Biochemist: This site on a BON domain-containing protein from Arthrobacter mixes greasy side chains with arginines across helix, strand and loop. How does a binder cover the oily parts without stranding polar groups away from water?

The target is: MTMSVDDHSAGAEGGRTAADPDSLEDLLRHAVRRAADCARLDLTVSEGVVVLSGVALRPEDKSRAGFACWCDPGVRAVYNNLTISPGPS

The starting nanobody is: QVQLQESGGGLVQAGGSLRLSCAASGSTSGIRAMGWYRQAPGKEREFVAAISRLGNTNYADSVKGRFTISRDNAKNTVYLQMNSLKPEDTAVYYCAVGLGGSGIEIYWGQGTQVTVSS

Computed backbone of the complex, before any changes:
């Protein structure tokens, strides 16, 4: 599995490997938080398989959270188990 | 910035096939992921399929074995081949395109209606 990161701090390293799943989890969590509003976000990744759980605020946040993960080339599958907040709506 | 043009929807009898297309234009150099979602009347939008820039795919359980997603990176186009269609596949199908970077931008198409009659 290959983890893609956009961080060039070490001079265009490009060589980060999929052997660091905690680094991929952090990148994906960051990407999801920027793309979607979740009251709680639990994210795990193993062998490129991402599992999302927790609570999305709106239905579109659940969709955006899952799809944001696909934008990382290290992702092979996403299982989106977020529930949607009942909210005051 | 990115414009999406969907096509291929329509009316088909159960057991039939349709092929959806979605072409992205505009500032497309940052496209990383493409996919399909659908929304049936009275239901929330649900995931159908996605394909990564590297070609990795995944499908909703309800469509596995019947739907195939593919993409043509040179044309920035994603396809959904839908076989063995069932009435429960009736929905508006939305193309999704994700652009990369630290701030993920997700674009949705206007949607194309697929109606499967029994």
């Amino acid at each position: 599995m290959t983890m893609s990161v956009d961080d060039h701090s070490a001079g265009a390293e490009g060589g980060r490997t999929a052997a660091d799943p905690d680094s991929l989890e952090d990148l994906l969590r960051h990407a999801v938080r920027r793309a979607a509003d979740c009251a709680r976000l639990d994210l795990t990744v193993s062998e490129g398989v991402v599992v999302l759980s927790g609570v999305a605020l709106r239905p579109e946040d659940k969709s955006r959270a899952g799809f944001a993960c696909w934008c990382d080339p290290g992702v092979r599958a996403v299982y989106n188990n977020l529930t949607i907040s009942p909210g005051p709506s | 910035q990115v414009q999406l043009q969907e096509s291929g929807g329509g009316l088909v009898q159960a057991g039939g096939s349709l092929r959806l297309s979605c072409a992205a234009s505009g500032s497309t150099s940052g496209i990383r992921a493409m996919g399909w979602y659908r929304q049936a009347p009275g239901k929330e939008r649900e995931f159908v399929a996605a394909i990564s820039r590297l070609g990795n795919t995944n499908y909703a359980d309800s469509v596995k074995g019947r739907f195939t997603i593919s993409r043509d990176n040179a044309k920035n186009t994603v396809y959904l081949q839908m076989n063995s269609l069932k009435p429960e596949d009736t929905a508006v199908y939305y193309c999704a395109v994700g652009l990369g970077g630290s701030g993920i931008e997700i674009y949705w198409g206007q949607g194309t209606q697929v109606t499967v009659s029994s």

Structural biologist: That falls largely to its binding loops, CDR1 to CDR3. Numbering is sequential along each chain, not an antibody scheme. All structures and binding outcomes here are computed, not measured.

Biochemist: Would Gly35Ile, Leu54Ile and Leu99Met together hurt how the nanobody sticks?

Structural biologist: No, they're predicted to help, and this candidate becomes the current lead. In CDR1, Gly35 hardly reaches the target's Phe67, whereas isoleucine rests against both Phe67 and Trp70, plausibly filling a gap. Position 54 eases off target Pro73, and 99 still only grazes Cys71. No single change can claim the gain.

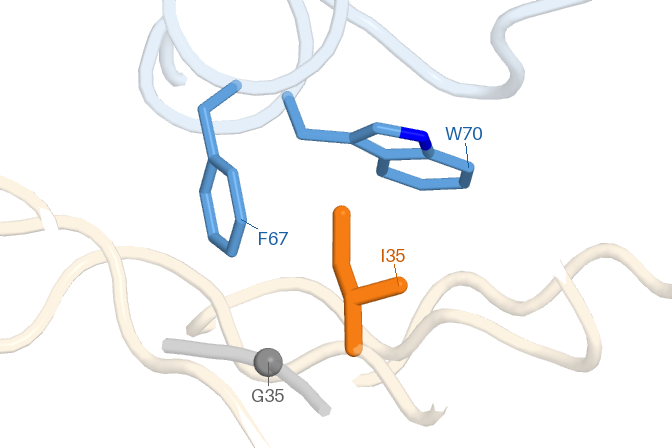
Gly35Ile beside Phe67 and Trp70, with the old side chain gray, the new orange and target residues blue. In every panel, a dashed line is a polar contact in that particular model; the description keeps to bonds found in a majority of the models.

Biochemist: Tell me if Asn58Ile with Ile106Ser compromises binding.

Structural biologist: Yes, predicted binding is badly compromised, with no reliable pose. Asn58 in CDR2 hydrogen-bonds to the target's Val78 backbone, which an isoleucine side chain cannot do. Serine also shrinks CDR3's cover over target Arg64 and Phe67. Either could matter.

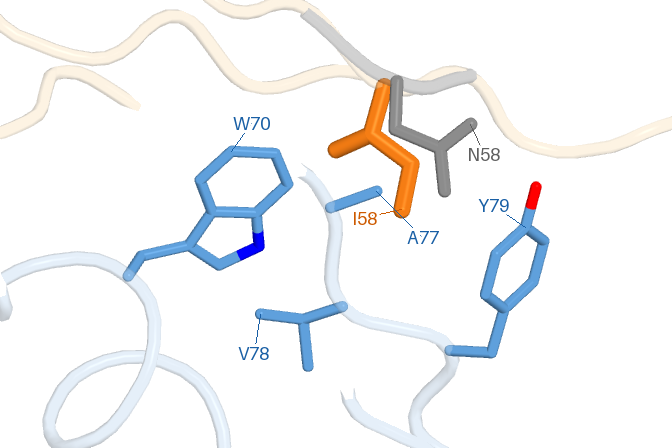
Asn58Ile laid onto the earlier pose, near Trp70, Val78 and Tyr79.

Biochemist: Would Asn58Arg alone likely compromise the hold?

Structural biologist: Unlikely; the predicted hold stays about the same, and so does the current lead. Arginine gives up target Ala77 but keeps Trp70, Tyr79 and the Val78 hydrogen bond, apparently an even trade.

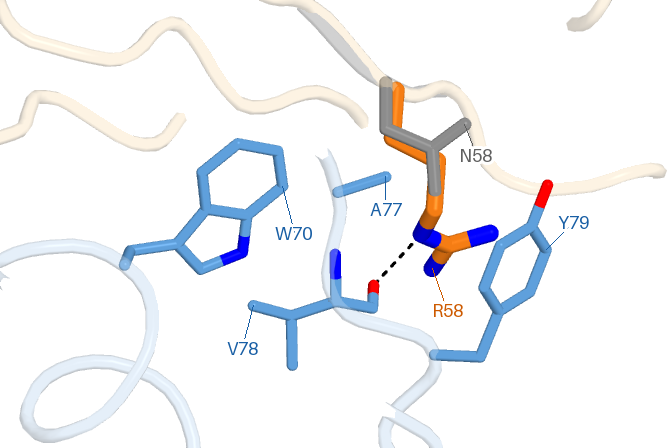
Asn58Arg beside Trp70, Ala77, Val78 and Tyr79.

Biochemist: For Arg32Trp, Ala50Ile and Ile106Glu, which way does binding move?

Structural biologist: Sharply downward in the prediction, with no trustworthy placement. Arg32 in CDR1 lies on target Cys71, and Ala50 in CDR2 on Trp70. Bulkier replacements may crowd that helix, while glutamate puts charge where Ile106 meets Phe67.

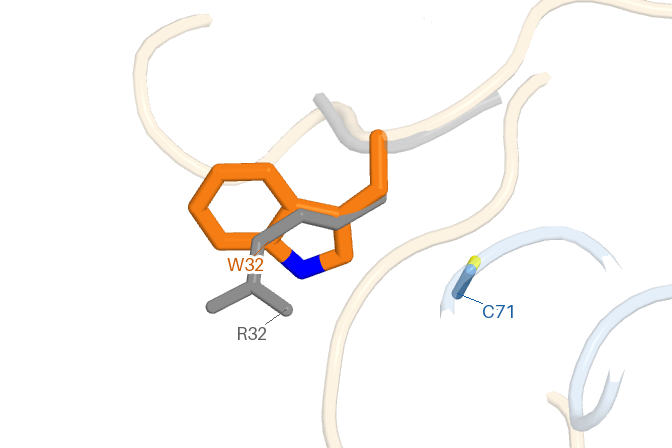
Arg32Trp laid onto the earlier pose, near Cys71.

Biochemist: Would Ser52Gly and Asn56Asp in CDR2 hurt?

Structural biologist: Yes, they're predicted to hurt greatly, leaving the pose uncertain. Ser52 touches target Trp70, and Asn56 touches Arg76. Aspartate looks a natural partner for arginine, but any benefit may be outweighed by glycine loosening the loop.

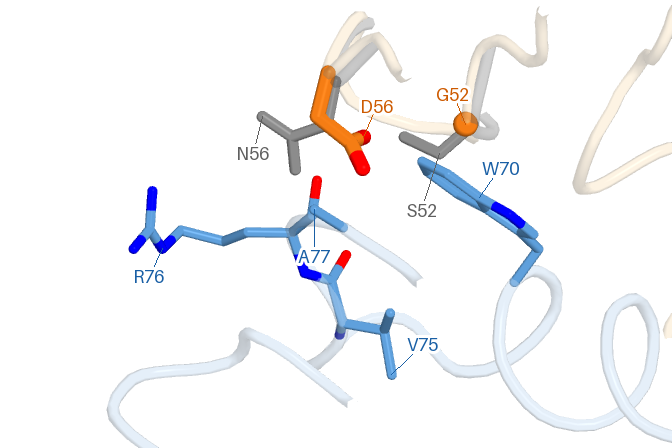
Asn56Asp and Ser52Gly laid onto the earlier pose, near Trp70 and Arg76.

Biochemist: Tell me if Ala50Tyr with Gly103Arg compromises binding.

Structural biologist: Yes, severely, by prediction; no convincing complex emerges. Tyrosine may not fit where Ala50 meets target Trp70. Gly103 in CDR3 skims target Arg34, so arginine there could add charge repulsion.

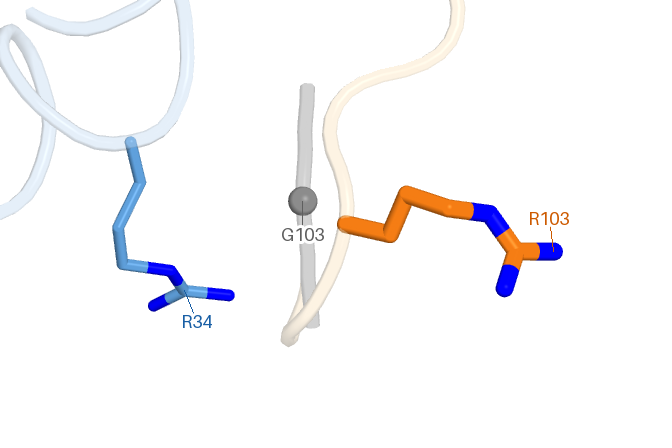
Gly103Arg laid onto the earlier pose, near Arg34.

Biochemist: Would Ala50Lys, Ala96Ile and Ile104Glu likely compromise the hold?

Structural biologist: Yes, the modelled hold is far weaker and the pose unresolved. CDR3's Ile104 sits among target Ala35, Phe67, Ala68 and Cys71, a poor home for charge. The two alanines lie against the target's aromatic rings, perhaps without room to grow.

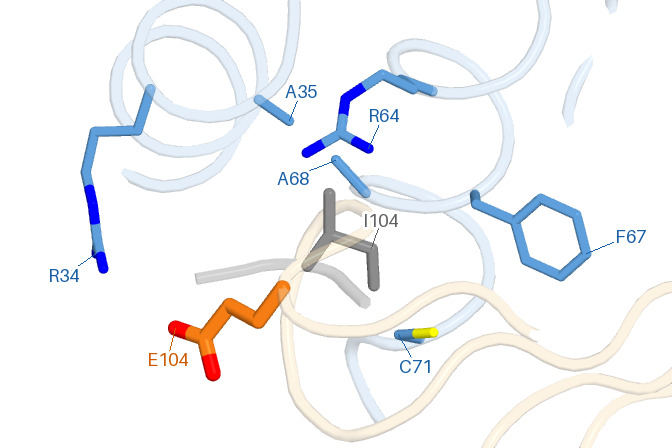
Ile104Glu laid onto the earlier pose, near Ala35, Phe67, Ala68 and Cys71.

Biochemist: Which direction does binding take with Gly103Glu and Ile106Leu?

Structural biologist: Steeply downward, as computed, without a dependable pose. Glutamate could in principle pair with target Arg34, and leucine keeps 106 greasy beside Phe67. The contacts don't explain this; CDR3 may need glycine's flexibility or isoleucine's shape.

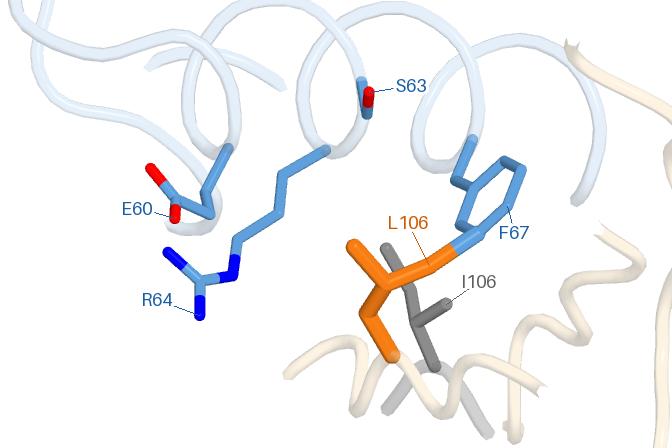
Ile106Leu beside Ser63, Arg64 and Phe67.

Biochemist: Would Arg32Phe, Gly98Trp and Gly103Ile hurt?

Structural biologist: Yes, they should hurt badly, and the docking becomes unclear. Phenylalanine replaces the arginine on target Cys71, while CDR3 loses glycines that brush Phe67, Cys71 and Arg34. Light contact needn't mean spare room: glycine also permits turns that other residues resist.

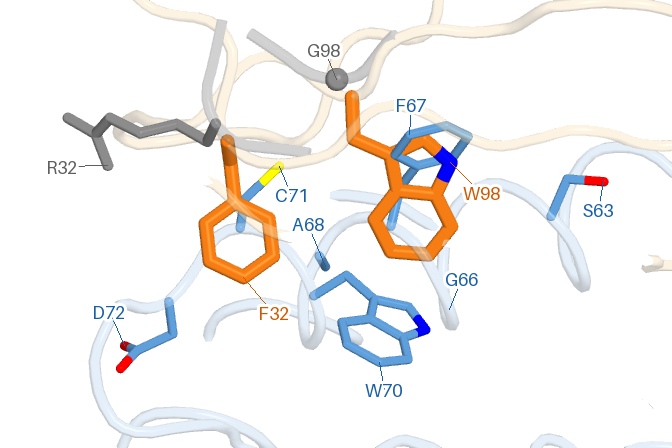
Gly98Trp and Arg32Phe laid onto the earlier pose, near Phe67, Trp70 and Cys71.

Biochemist: Tell me if Ala33Gly with Asn58Tyr compromises binding.

Structural biologist: Yes, expected binding falls a long way, with no settled pose. Glycine removes the CDR1 methyl lying against target Phe67 and Trp70, and tyrosine may be unable to reproduce Asn58's bond to Val78.

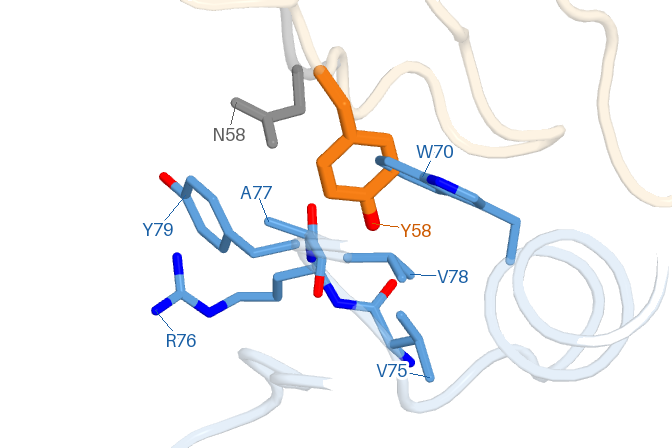
Asn58Tyr laid onto the earlier pose, near Trp70, Val78 and Tyr79.

Biochemist: Would Arg32Lys and Asn58Thr likely compromise the hold?

Structural biologist: Yes, the prediction is far worse and offers no credible arrangement. Lysine keeps the charge beside target Cys71 but changes the shape, and threonine, though polar, may fall short of the Val78 backbone.

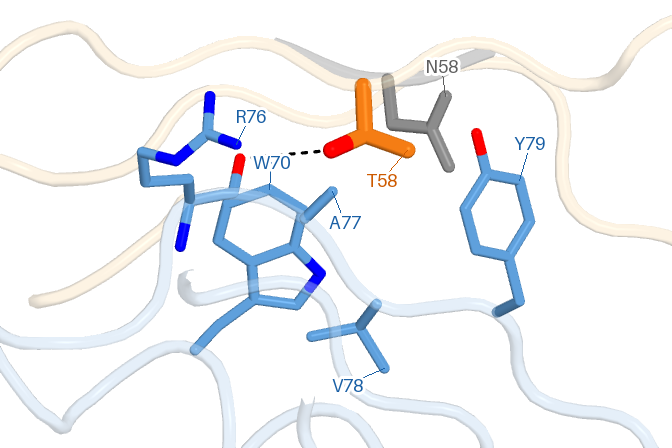
Asn58Thr beside Trp70, Val78 and Tyr79.

Biochemist: For Ile104Leu, what's the direction of any change?

Structural biologist: Upward: predicted binding improves, making this the current lead. Leucine keeps target Ala35, Phe67 and Ala68, plus the backbone hydrogen bond to Arg64, and trades packing against Cys71 for Arg64. Moving the branch outward probably fits this hydrophobic patch better.

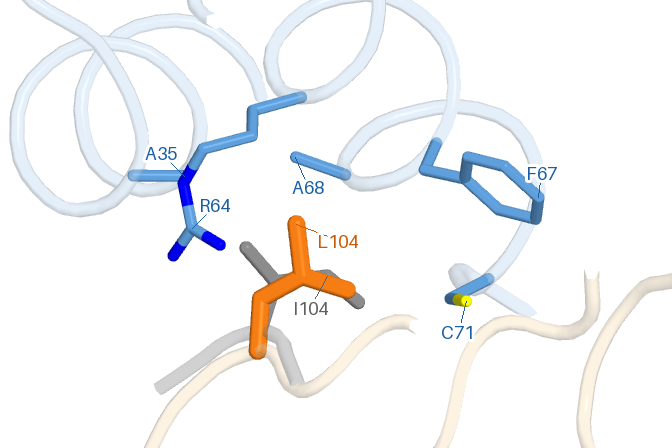
Ile104Leu among Ala35, Arg64, Phe67, Ala68 and Cys71.

Biochemist: Would Arg32Asn, Ile35Gly and Leu104Tyr hurt?

Structural biologist: Yes, they're predicted to hurt a great deal. Asn32 gains hydrogen bonds to the target backbone at Trp70 and Cys71, and Tyr104 gains one to Asp72. But tyrosine leaves leucine's patch, and Gly35 surrenders the aromatic packing. The new bonds apparently can't repay those losses.

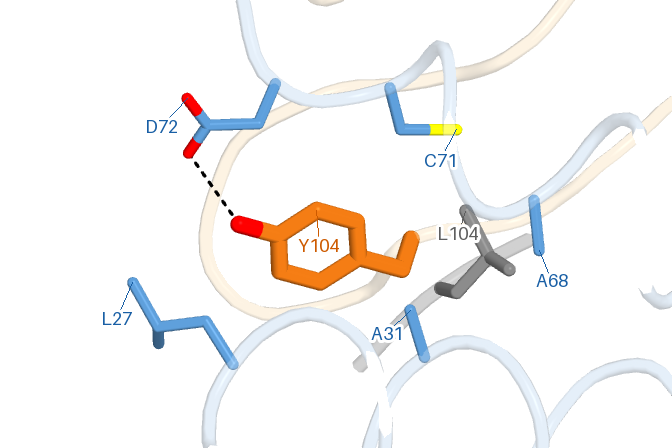
Leu104Tyr near Ala31, Cys71 and Asp72, with the old binder laid onto the new pose.

Biochemist: Tell me if Ile35Val, Asn58Gly and Ser102Trp compromise binding.

Structural biologist: Yes, modelled binding is weaker. Valine keeps target Phe67 but misses Trp70, and Gly58 loses Ala77 and Tyr79 while scarcely reaching Trp70. CDR3's Trp102 only skims Arg34, as serine does, so its bulk seems to buy nothing.

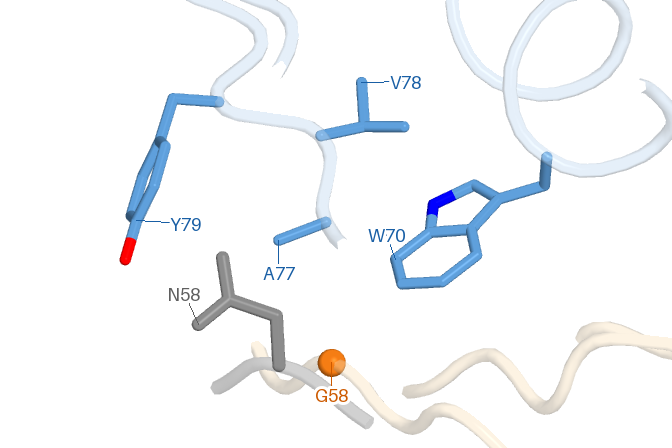
Asn58Gly beside Trp70, Ala77, Val78 and Tyr79.

Biochemist: Would Ile54Thr with Leu104Phe likely compromise the hold?

Structural biologist: Yes, the computed hold is much weaker. Phenylalanine keeps leucine's partners and CDR2's Thr54 settles against target Pro73, though binder Asn56 loses a hydrogen bond to the Val75 backbone. The contacts don't readily explain so large a drop; the ring may fit awkwardly.

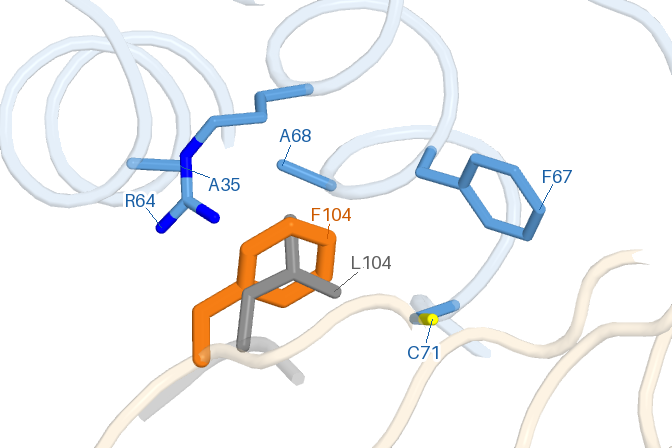
Leu104Phe among Ala35, Arg64, Phe67 and Ala68.

Biochemist: Which way does binding go with Asn58Glu and Met99Leu?

Structural biologist: Far downward, by prediction. Glutamate keeps target Trp70 and Tyr79 but loses Ala77, and its carboxylate cannot donate a hydrogen bond to a backbone carbonyl. CDR3's position 99 stays marginal at Cys71, and binder Asn56 again loses its Val75 bond.

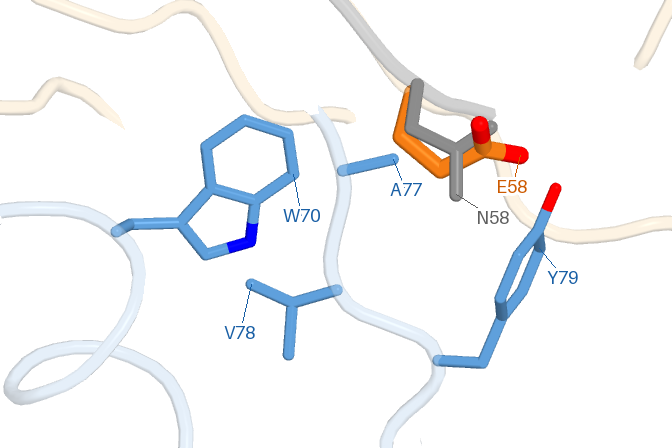
Asn58Glu beside Trp70, Val78 and Tyr79.

Biochemist: Would Asn58Arg with Met99Leu hurt?

Structural biologist: No, it should actually help, and it becomes the current lead. Arginine lies against target Trp70, Val78 and Tyr79 and hydrogen-bonds to the Val78 backbone, a bond Asn58 lacks in the outgoing lead. Leu99 still grazes Cys71, and the Val75 bond goes here too. Only position 58 differs from the glutamate candidate, so arginine clearly beats glutamate. Since it is neutral in the earlier background, the gain may depend on Leu99 or Leu104.

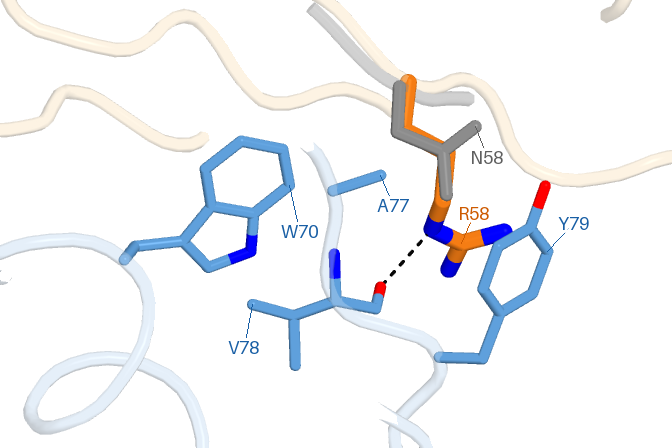
Asn58Arg beside Trp70, Ala77, Val78 and Tyr79.

Biochemist: Tell me if Arg32Ser, Gly103Leu and Leu104Gln compromise binding.

Structural biologist: Yes, heavily, in the prediction, with no well-defined pose. Glutamine brings a polar amide to leucine's greasy patch, and serine shortens the reach toward target Cys71. Gly103 makes no lasting contact, so replacing it might act through loop shape.

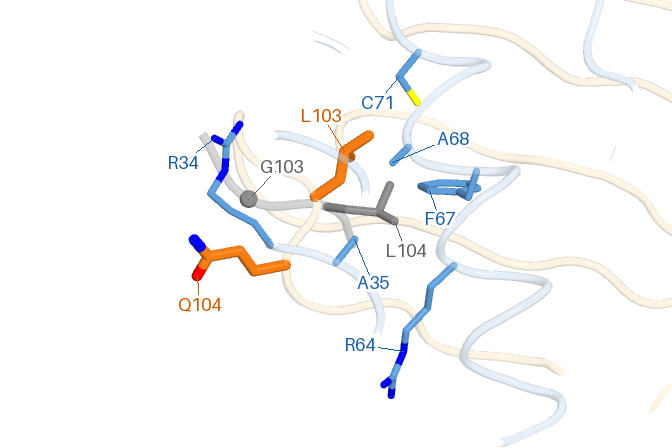
Leu104Gln and Gly103Leu laid onto the earlier pose, near Arg34, Phe67 and Ala68.

Biochemist: Which design comes out best overall?

Structural biologist: The one carrying Gly35Ile, Leu54Ile, Asn58Arg and Ile104Leu, with position 99 back at leucine. It's predicted to bind far better than the start, with a confidently modelled interface.

Its sequence is: QVQLQESGGGLVQAGGSLRLSCAASGSTSGIRAMIWYRQAPGKEREFVAAISRIGNTRYADSVKGRFTISRDNAKNTVYLQMNSLKPEDTAVYYCAVGLGGSGLEIYWGQGTQVTVSS

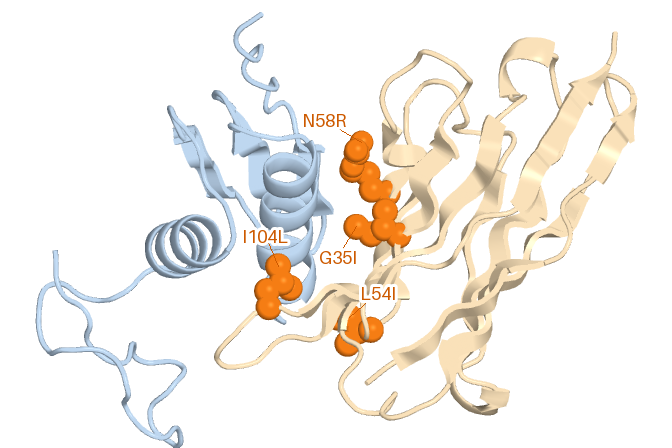
The final complex, target pale blue and binder pale orange, with side chains that differ from the start as orange spheres.

Biochemist: So what does this target want?

Structural biologist: The predictions favor close, mostly aliphatic cover for its helical Phe67 and Trp70. On the binder, that means isoleucine at 35 and 106, leucine at 104, and small side chains at 33, 50, 52 and 96. At the target's strand, they favor arginine at binder position 58, able to lie along the aromatics and bond to the Val78 backbone.

They disfavor glutamate at 58, polar or aromatic side chains at 104, bulk at 50, and replacing Arg32 or Gly103. Apart from the glutamate, those warnings rest on combined changes, so the blame on any one position is tentative.